# Fitting a helical binder to a UPF0235 protein

How does a binder cover greasy side chains without stranding the charges beside them? This site on UPF0235 protein ENF58_00035, from Candidatus Altarchaeota, mixes both: its strands carry leucine, isoleucine and charged residues, and its loops are rich in lysine and glycine. Every structure and binding outcome here is computed, not measured.

Target sequence: MLECIREGKKGVLVDIRVIPNSKKEGLGYDKFGKRLKLRISSPATDGRANKQLIRIFSDLFGNCEIILGKFSRKKTILVRNWDIEHISRILGDRLDLGDDLDDIY

Starting binder, 80 residues: SNYDFYRDVISSQLKFLEFEGVSDDDINKFAKRFKGLSDEQVYELAKELEEIVEQNDGKSYEELRDALYNKLMEVYERLQ

This is the structural model for those sequences.
Amino acid sequence: MLECIREGKKGVLVDIRVIPNSKKEGLGYDKFGKRLKLRISSPATDGRANKQLIRIFSDLFGNCEIILGKFSRKKTILVRNWDIEHISRILGDRLDLGDDLDDIY
Amino acid sequence: SNYDFYRDVISSQLKFLEFEGVSDDDINKFAKRFKGLSDEQVYELAKELEEIVEQNDGKSYEELRDALYNKLMEVYERLQ
């Protein structure tokens, strides 16, 4: 779980794999890829998936931005306002409580 | 055109370099030089940088930082 999160000097980096065009939106974990797995309804077009991703994670963590992988489904965001312990707690609550969307659509 | 998107790619990778400890002086030099690039040059640079990110998937952030920094310095020097 925590292998997708790294604390640095100016905030926390979170590694994400995006699954676009999903009927169910949700948050899971790709243990082998060591990335949060984010299912979103937006198609994989320039910028649209990025906007939805930022909206979702800004609602969770406050201000964040994509710093790597703007062309890719493998993305990294920077979260400036919270430390790694707080981000881990928020993710743990969401992953434990949500309907896990690991089921195949 | 999606050249704003490609300029955002470059800007975001400069933020990654800053996060990984590259000096503000180098970041500012890159940003200033790349602000003057043509749309075609921006597109080509953004593609090169994203290719480096793909090629370094699974490596440490320090290794990725160094690969991106070296490419940006090459481009910076070439544009002198």
């Amino acid at each position: 779980m925590l292998e997708c999160i790294r604390e640095g000097k100016k905030g926390v980096l979170v590694d994400i794999r995006v699954i676009p065009n999903s009927k169910k939106e949700g948050l899971g974990y790709d243990k082998f890829g060591k990335r949060l797995k984010l299912r979103i309804s937006s198609p994989a077009t320039d910028g649209r998936a990025n906007k939805q991703l930022i909206r979702i994670f800004s609602d969770l963590f406050g201000n964040c931005e994509i710093i790597l992988g703007k062309f890719s489904r493998k993305k990294t965001i920077l979260v400036r306002n919270w430390d790694i312990e707080h981000i881990s707690r928020i993710l743990g609550d969401r992953l434990d409580l949500g309907d896990d969307l690991d089921d195949i659509y | 055109s999606n050249y704003d998107f490609y300029r955002d790619v470059i800007s975001s990778q400069l933020k990654f370099l800053e996060f990984e400890g590259v000096s503000d002086d180098d970041i500012n030099k890159f940003a200033k030089r790349f602000k003057g690039l043509s749309d075609e040059q921006v597109y080509e640079l953004a593609k090169e940088l994203e290719e480096i990110v793909e090629q370094n998937d699974g490596k440490s952030y320090e290794e990725l930082r160094d690969a991106l920094y070296n490419k940006l310095m090459e481009v910076y020097e070439r544009l002198q």

Each candidate edits the running best, initially this starting design. Residues belong to the binder unless marked as the target's.

## Helix 1 along the target's strands and loops

Problem: F5, in helix 1, rests against target K70 and F71. Does F to I at position 5 enhance predicted affinity?

Solution: Yes, and this becomes the running best. I5 touches only target F71, and D8 loses a backbone hydrogen bond to target K70. A smaller hydrophobic group may sit more comfortably beside the ring.

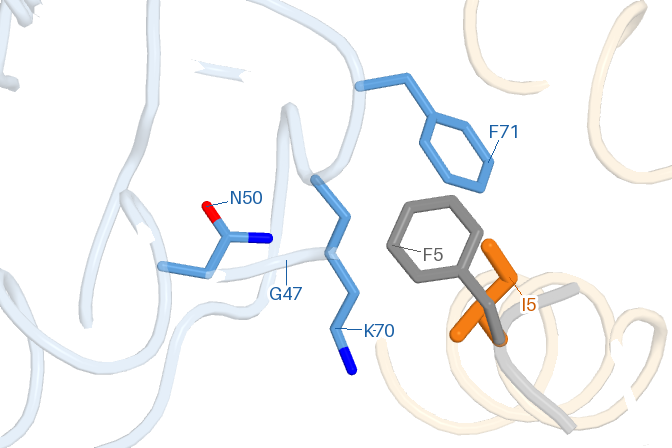
F to I at position 5 near target K70 and F71, with the old side chain gray, the new one orange and target residues blue. Only one of the repeated predictions is pictured each time, with dashes for its possible hydrogen bonds; the text follows the consensus of the predictions, so the two can differ.

Problem: E18, farther along helix 1, forms a salt bridge with target K10. Does E to Q at position 18 weaken or strengthen the modelled grip?

Solution: Neither, so the running best stands. Q18 still lies against target K10, while K15 approaches the like-charged target R80. The bridge seems dispensable.

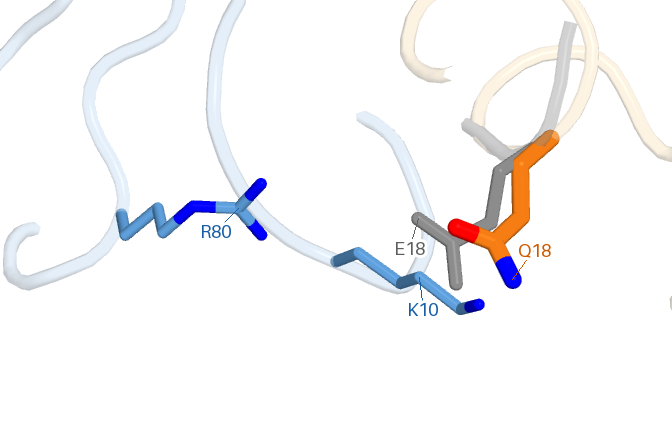
E to Q at position 18, with target K10 and R80.

Problem: S12, in helix 1, touches target I67 and hydrogen-bonds to target K70 and the target I66 backbone. Is S to F at position 12 predicted to be better, worse or the same?

Solution: Far worse, and the binder can no longer be placed with confidence. The ring probably cannot fit where the helix runs close to the target.

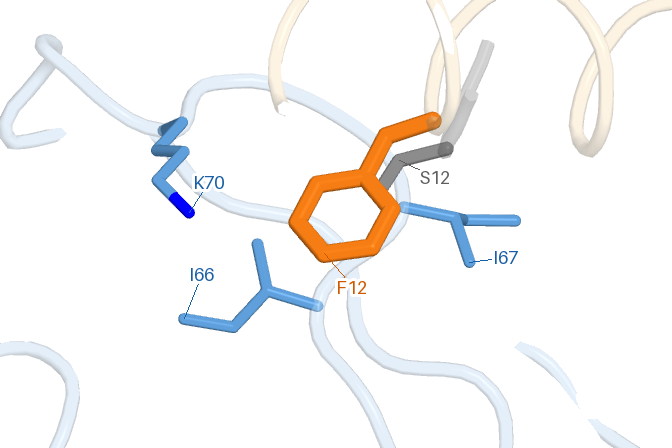
S to F at position 12, with target I66, I67 and K70.

Problem: F16, in helix 1, covers target L13, I67 and L68. Evaluate F to H at position 16: a better, worse or equivalent predicted binder?

Solution: A far worse binder. H16 keeps target I67 and L68, but both it and Y61 lose target L13. A smaller, polar ring likely covers this greasy patch poorly.

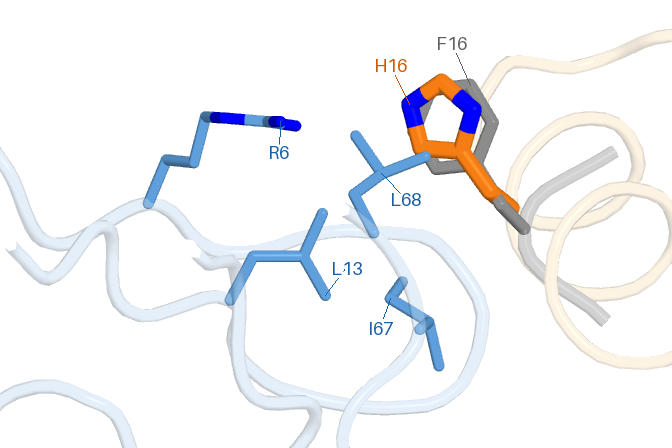
F to H at position 16, with target L13, I67 and L68.

Problem: V9, in helix 1, leans on target K70 and F71. Does V to E at position 9 enhance computed affinity?

Solution: No, it diminishes it. E9 keeps only target F71, and helix 3 loses contacts through E50 and E54. With no salt bridge to target K70, the new charge may be costly beside the ring.

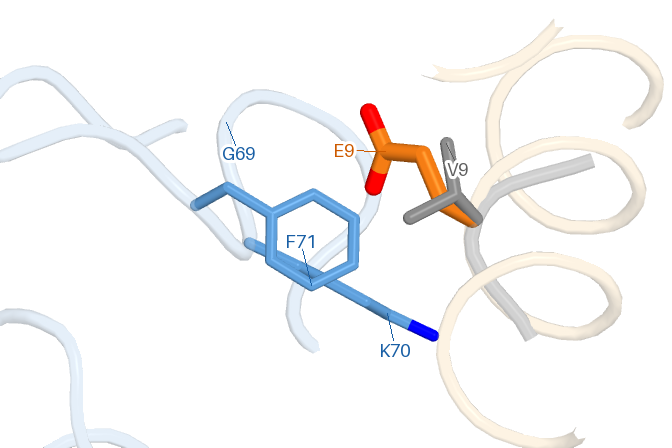
V to E at position 9, with target G69, K70 and F71.

## Helices 1 and 3 around target L68 and F71

Problem: This candidate combines V to M at position 9, E to L at 18, V to Y at 53 and E to D at 54. V9 and E18 have the contacts described above; in helix 3, V53 touches target L68 and E54 hydrogen-bonds to target S72. Does the predicted grip weaken or strengthen?

Solution: It weakens. M9 keeps valine's partners, L18 makes no lasting contact, and D54 only grazes target S72. Y53 adds target G69, S72 and K74, including a hydrogen bond to that lysine's backbone, but S12 and E50 lose hydrogen bonds. The tyrosine may displace its neighbors, though no single edit can be blamed.

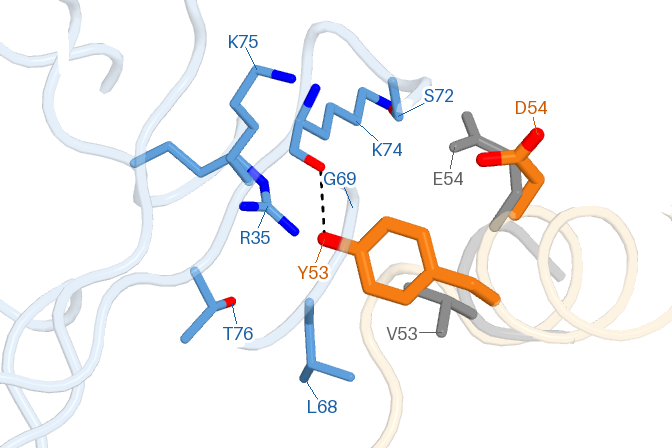
V to Y at position 53 and E to D at 54, with target L68, G69, S72 and K74.

Problem: I5 touches target F71. Is I to L at position 5 better, worse or the same for modelled binding?

Solution: About the same, so I5 stays. Leucine meets the same ring, suggesting that branching matters little here.

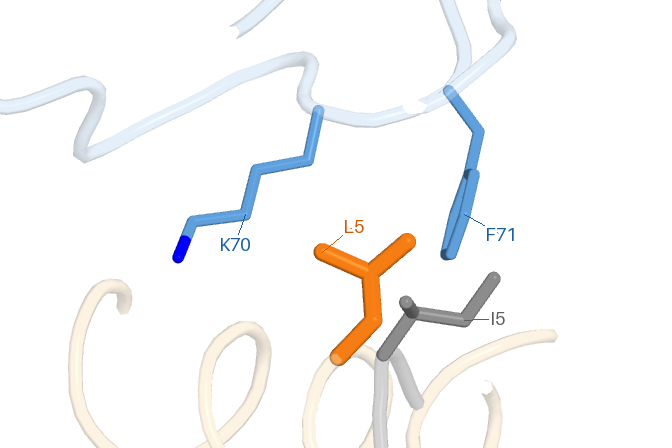
I to L at position 5, with target K70 and F71.

Problem: F16 spans target L13, I67 and L68. Evaluate F to L at position 16: is the expected binding better, worse or equivalent?

Solution: Worse. L16 misses target L13, and E50 loses its contact with target G69 and its hydrogen bond to the target F71 backbone. Greasiness alone apparently cannot replace phenylalanine's shape.

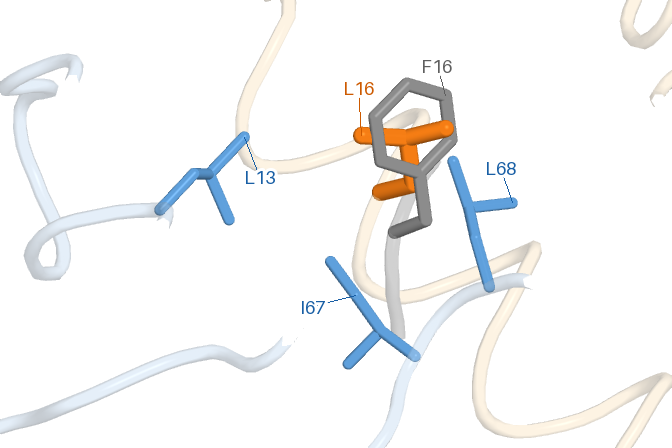
F to L at position 16, with target L13, I67 and L68.

Problem: Q13, in helix 1, just brushes target I67 and L68. Does Q to N at position 13 enhance predicted affinity?

Solution: Yes, and the edit is carried forward. The shorter N13 makes the same faint contacts, which leave the gain unexplained.

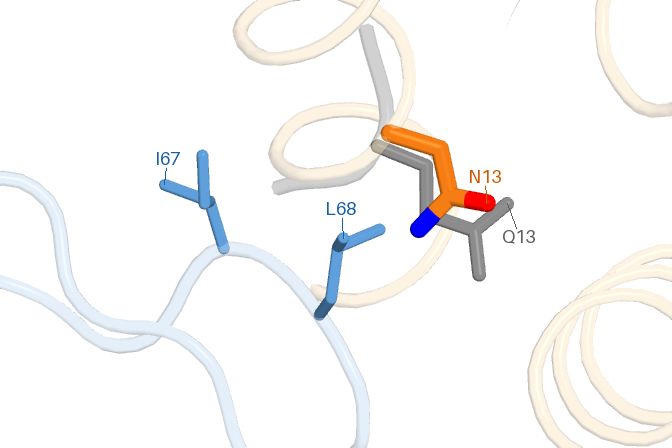
Q to N at position 13, with target I67 and L68.

## The hydrophobic patches and their rim

Problem: E20, late in helix 1, forms a salt bridge with target R6. Does E to I at position 20 weaken or strengthen the computed grip?

Solution: It strengthens it, giving a new running best. I20 hardly reaches target R6, which now pairs with E62 in helix 4. The arginine may be better served by that partner.

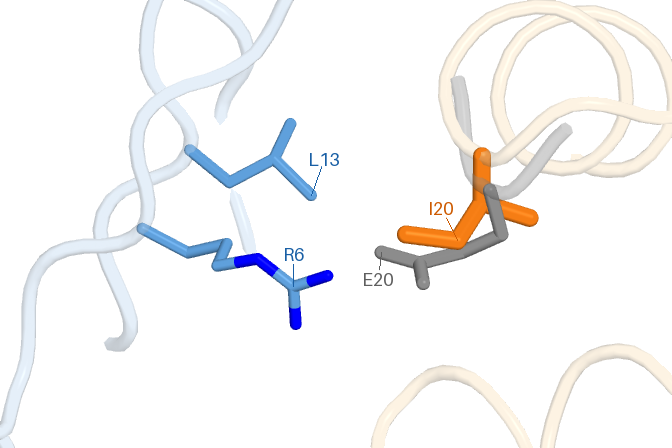
E to I at position 20, with target R6 and L13.

Problem: F16 still covers target L13, I67 and L68. Is F to I at position 16 predicted to be better, worse or the same?

Solution: Far worse. I16 touches the same residues, so the contacts alone do not explain it. A broad, flat ring plausibly fills this space more snugly.

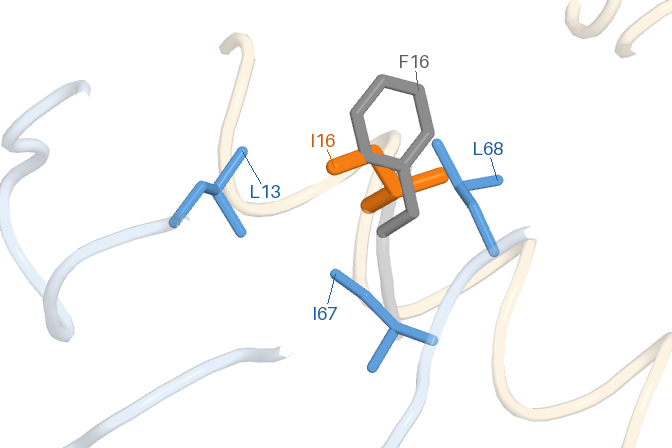
F to I at position 16, with target L13, I67 and L68.

Problem: I5 sits against target F71. Evaluate I to W at position 5: a better, worse or equivalent binder in the model?

Solution: A worse binder, although W5 also reaches target G47, N50 and K70. Like the original phenylalanine, it may be too bulky here.

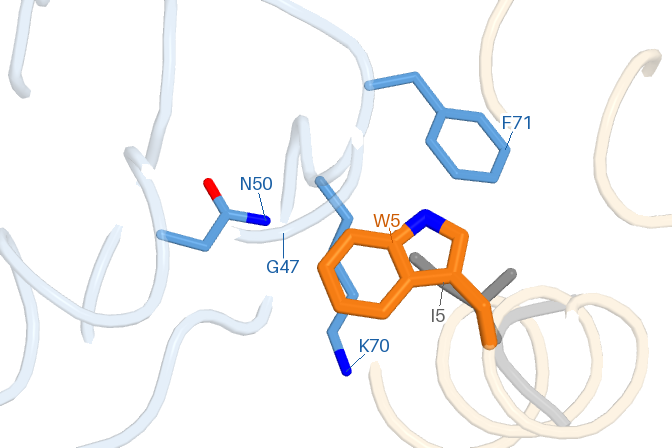
I to W at position 5, with target G47, N50, K70 and F71.

## Helix 3 and the flanking loops

Problem: K47, in helix 3, has no stable target contact. Does K to F at position 47 enhance predicted affinity?

Solution: No, it is comparable, and the edit is dropped. F47 finds no partner either, so its hydrophobic surface presumably goes unused.

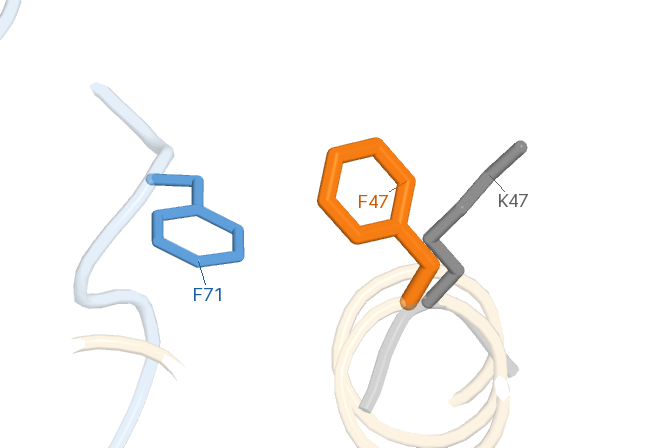
K to F at position 47, with target F71.

Problem: This candidate makes I to Y at position 5, V to I at 9, E to K at 48 and D to E at 57. I5 touches target F71, V9 touches target K70 and F71, and E48 in helix 3 has no lasting partner. D57, in a loop, forms salt bridges with target R35 and K74. Does the modelled grip weaken or strengthen?

Solution: It weakens greatly. Y5 and I9 keep their predecessors' partners, K48 finds none, E57 bridges only to target R35, and D8 loses target K70. Crowding around target F71 is possible, but the edits cannot be separated.

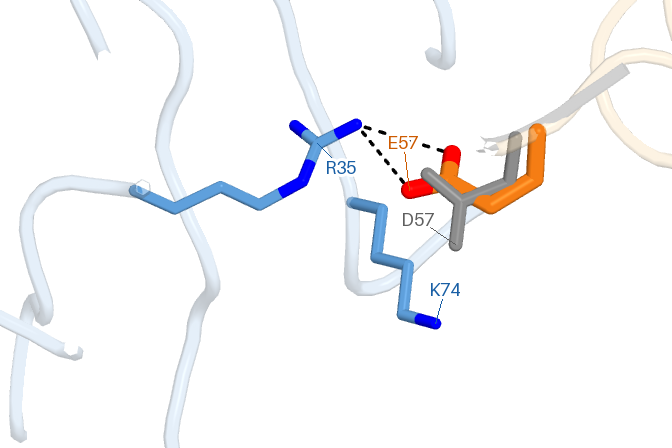
D to E at position 57, with target R35 and K74.

Problem: E54 hydrogen-bonds to target S72. Is E to T at position 54 better, worse or the same for predicted binding?

Solution: About the same, so E54 stays. T54 makes no lasting contact, suggesting that the bond contributes little.

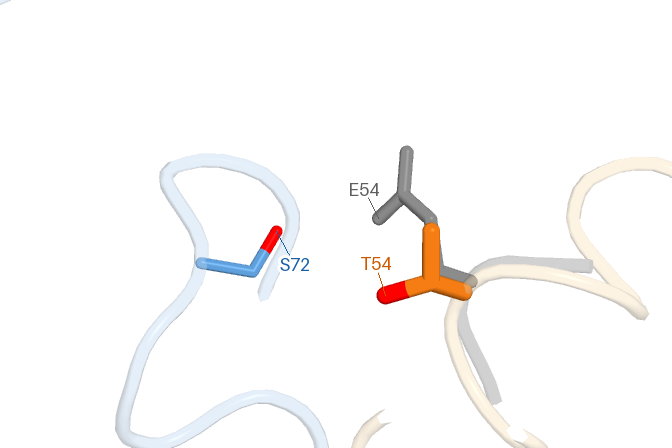
E to T at position 54, with target S72.

Problem: In helix 1, V9 touches target K70 and F71, S12 meets target I66 and I67, E18 now lacks a steady partner, and F19 lies against target G8, G11, V12, L13 and L78. Evaluate V to T at position 9, S to G at 12, E to D at 18 and F to Q at 19 together: a better, worse or equivalent predicted binder?

Solution: A better binder, and all these edits are kept. T9 and G12 make only faint contacts, E50 loses backbone hydrogen bonds and V53 leaves target L68. However, Q19 hydrogen-bonds to the backbone of target K9, K10 and G11 while still touching target L13 and L78. D18 and D24 form salt bridges with target K9, and D18 and V22 add backbone hydrogen bonds to it. This polar network may outweigh the losses, though no edit can be credited alone.

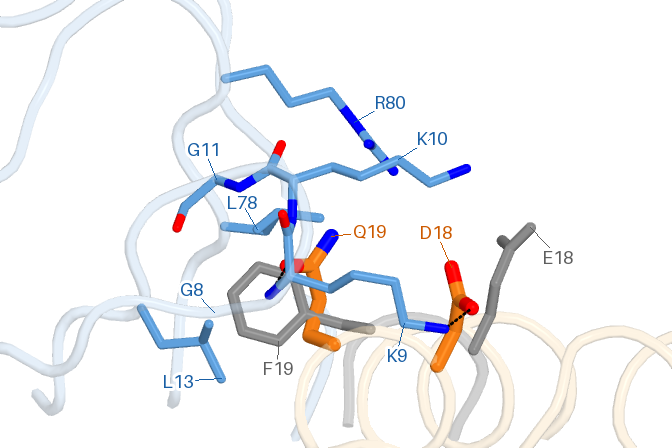
F to Q at position 19 and E to D at 18, with target K9, K10, G11, L13 and L78.

Problem: D57 pairs with target R35 and K74. Does D to E at position 57, by itself, enhance computed affinity?

Solution: No, it is comparable, so D57 stays. E57 keeps the bridge to target R35 and merely touches target K74. This edit alone therefore seems unlikely to explain the earlier combination's large drop.

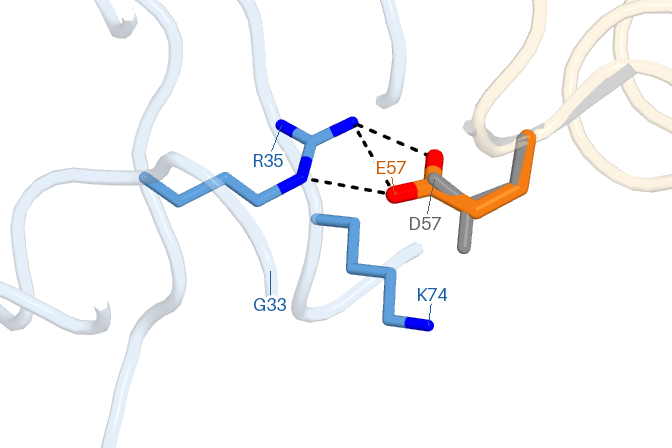
D to E at position 57, with target R35 and K74.

## What this target wants

The best design carries I5, T9, G12, N13, D18, Q19 and I20. It is predicted to bind far better than the start, with a confidently modelled interface.

Final sequence: SNYDIYRDTISGNLKFLDQIGVSDDDINKFAKRFKGLSDEQVYELAKELEEIVEQNDGKSYEELRDALYNKLMEVYERLQ

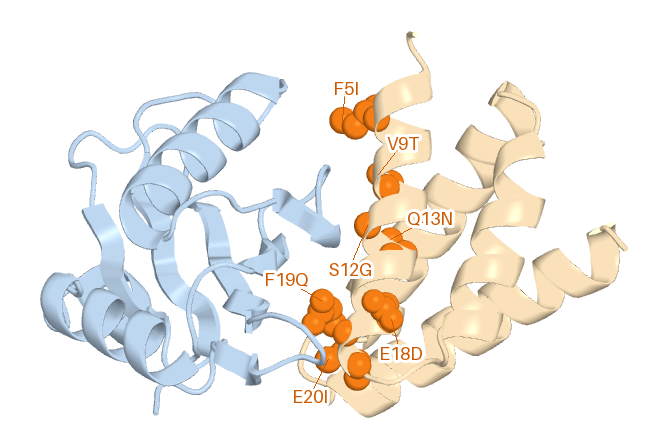
The final complex, with the target pale blue, the binder pale orange and side chains that differ from the start as orange spheres.

The predictions favor phenylalanine at position 16 over target L13, I67 and L68, a medium aliphatic residue at 5 against target F71, and a very small residue at 12. They also favor asparagine at 13 and isoleucine at 20, with E62 serving target R6. As a group, T9, G12, D18 and Q19 do well, with D18, Q19 and D24 engaging the target K9 loop. Either acid suits position 57, beside target R35 and K74.

Y6 on target F71, K15 on target E65, and Y61 on target R6, L13 and D15 also carry the modelled interface, though they go untested. The predictions argue against aromatic rings at 5 and 12, glutamate at 9, and histidine, leucine or isoleucine at 16.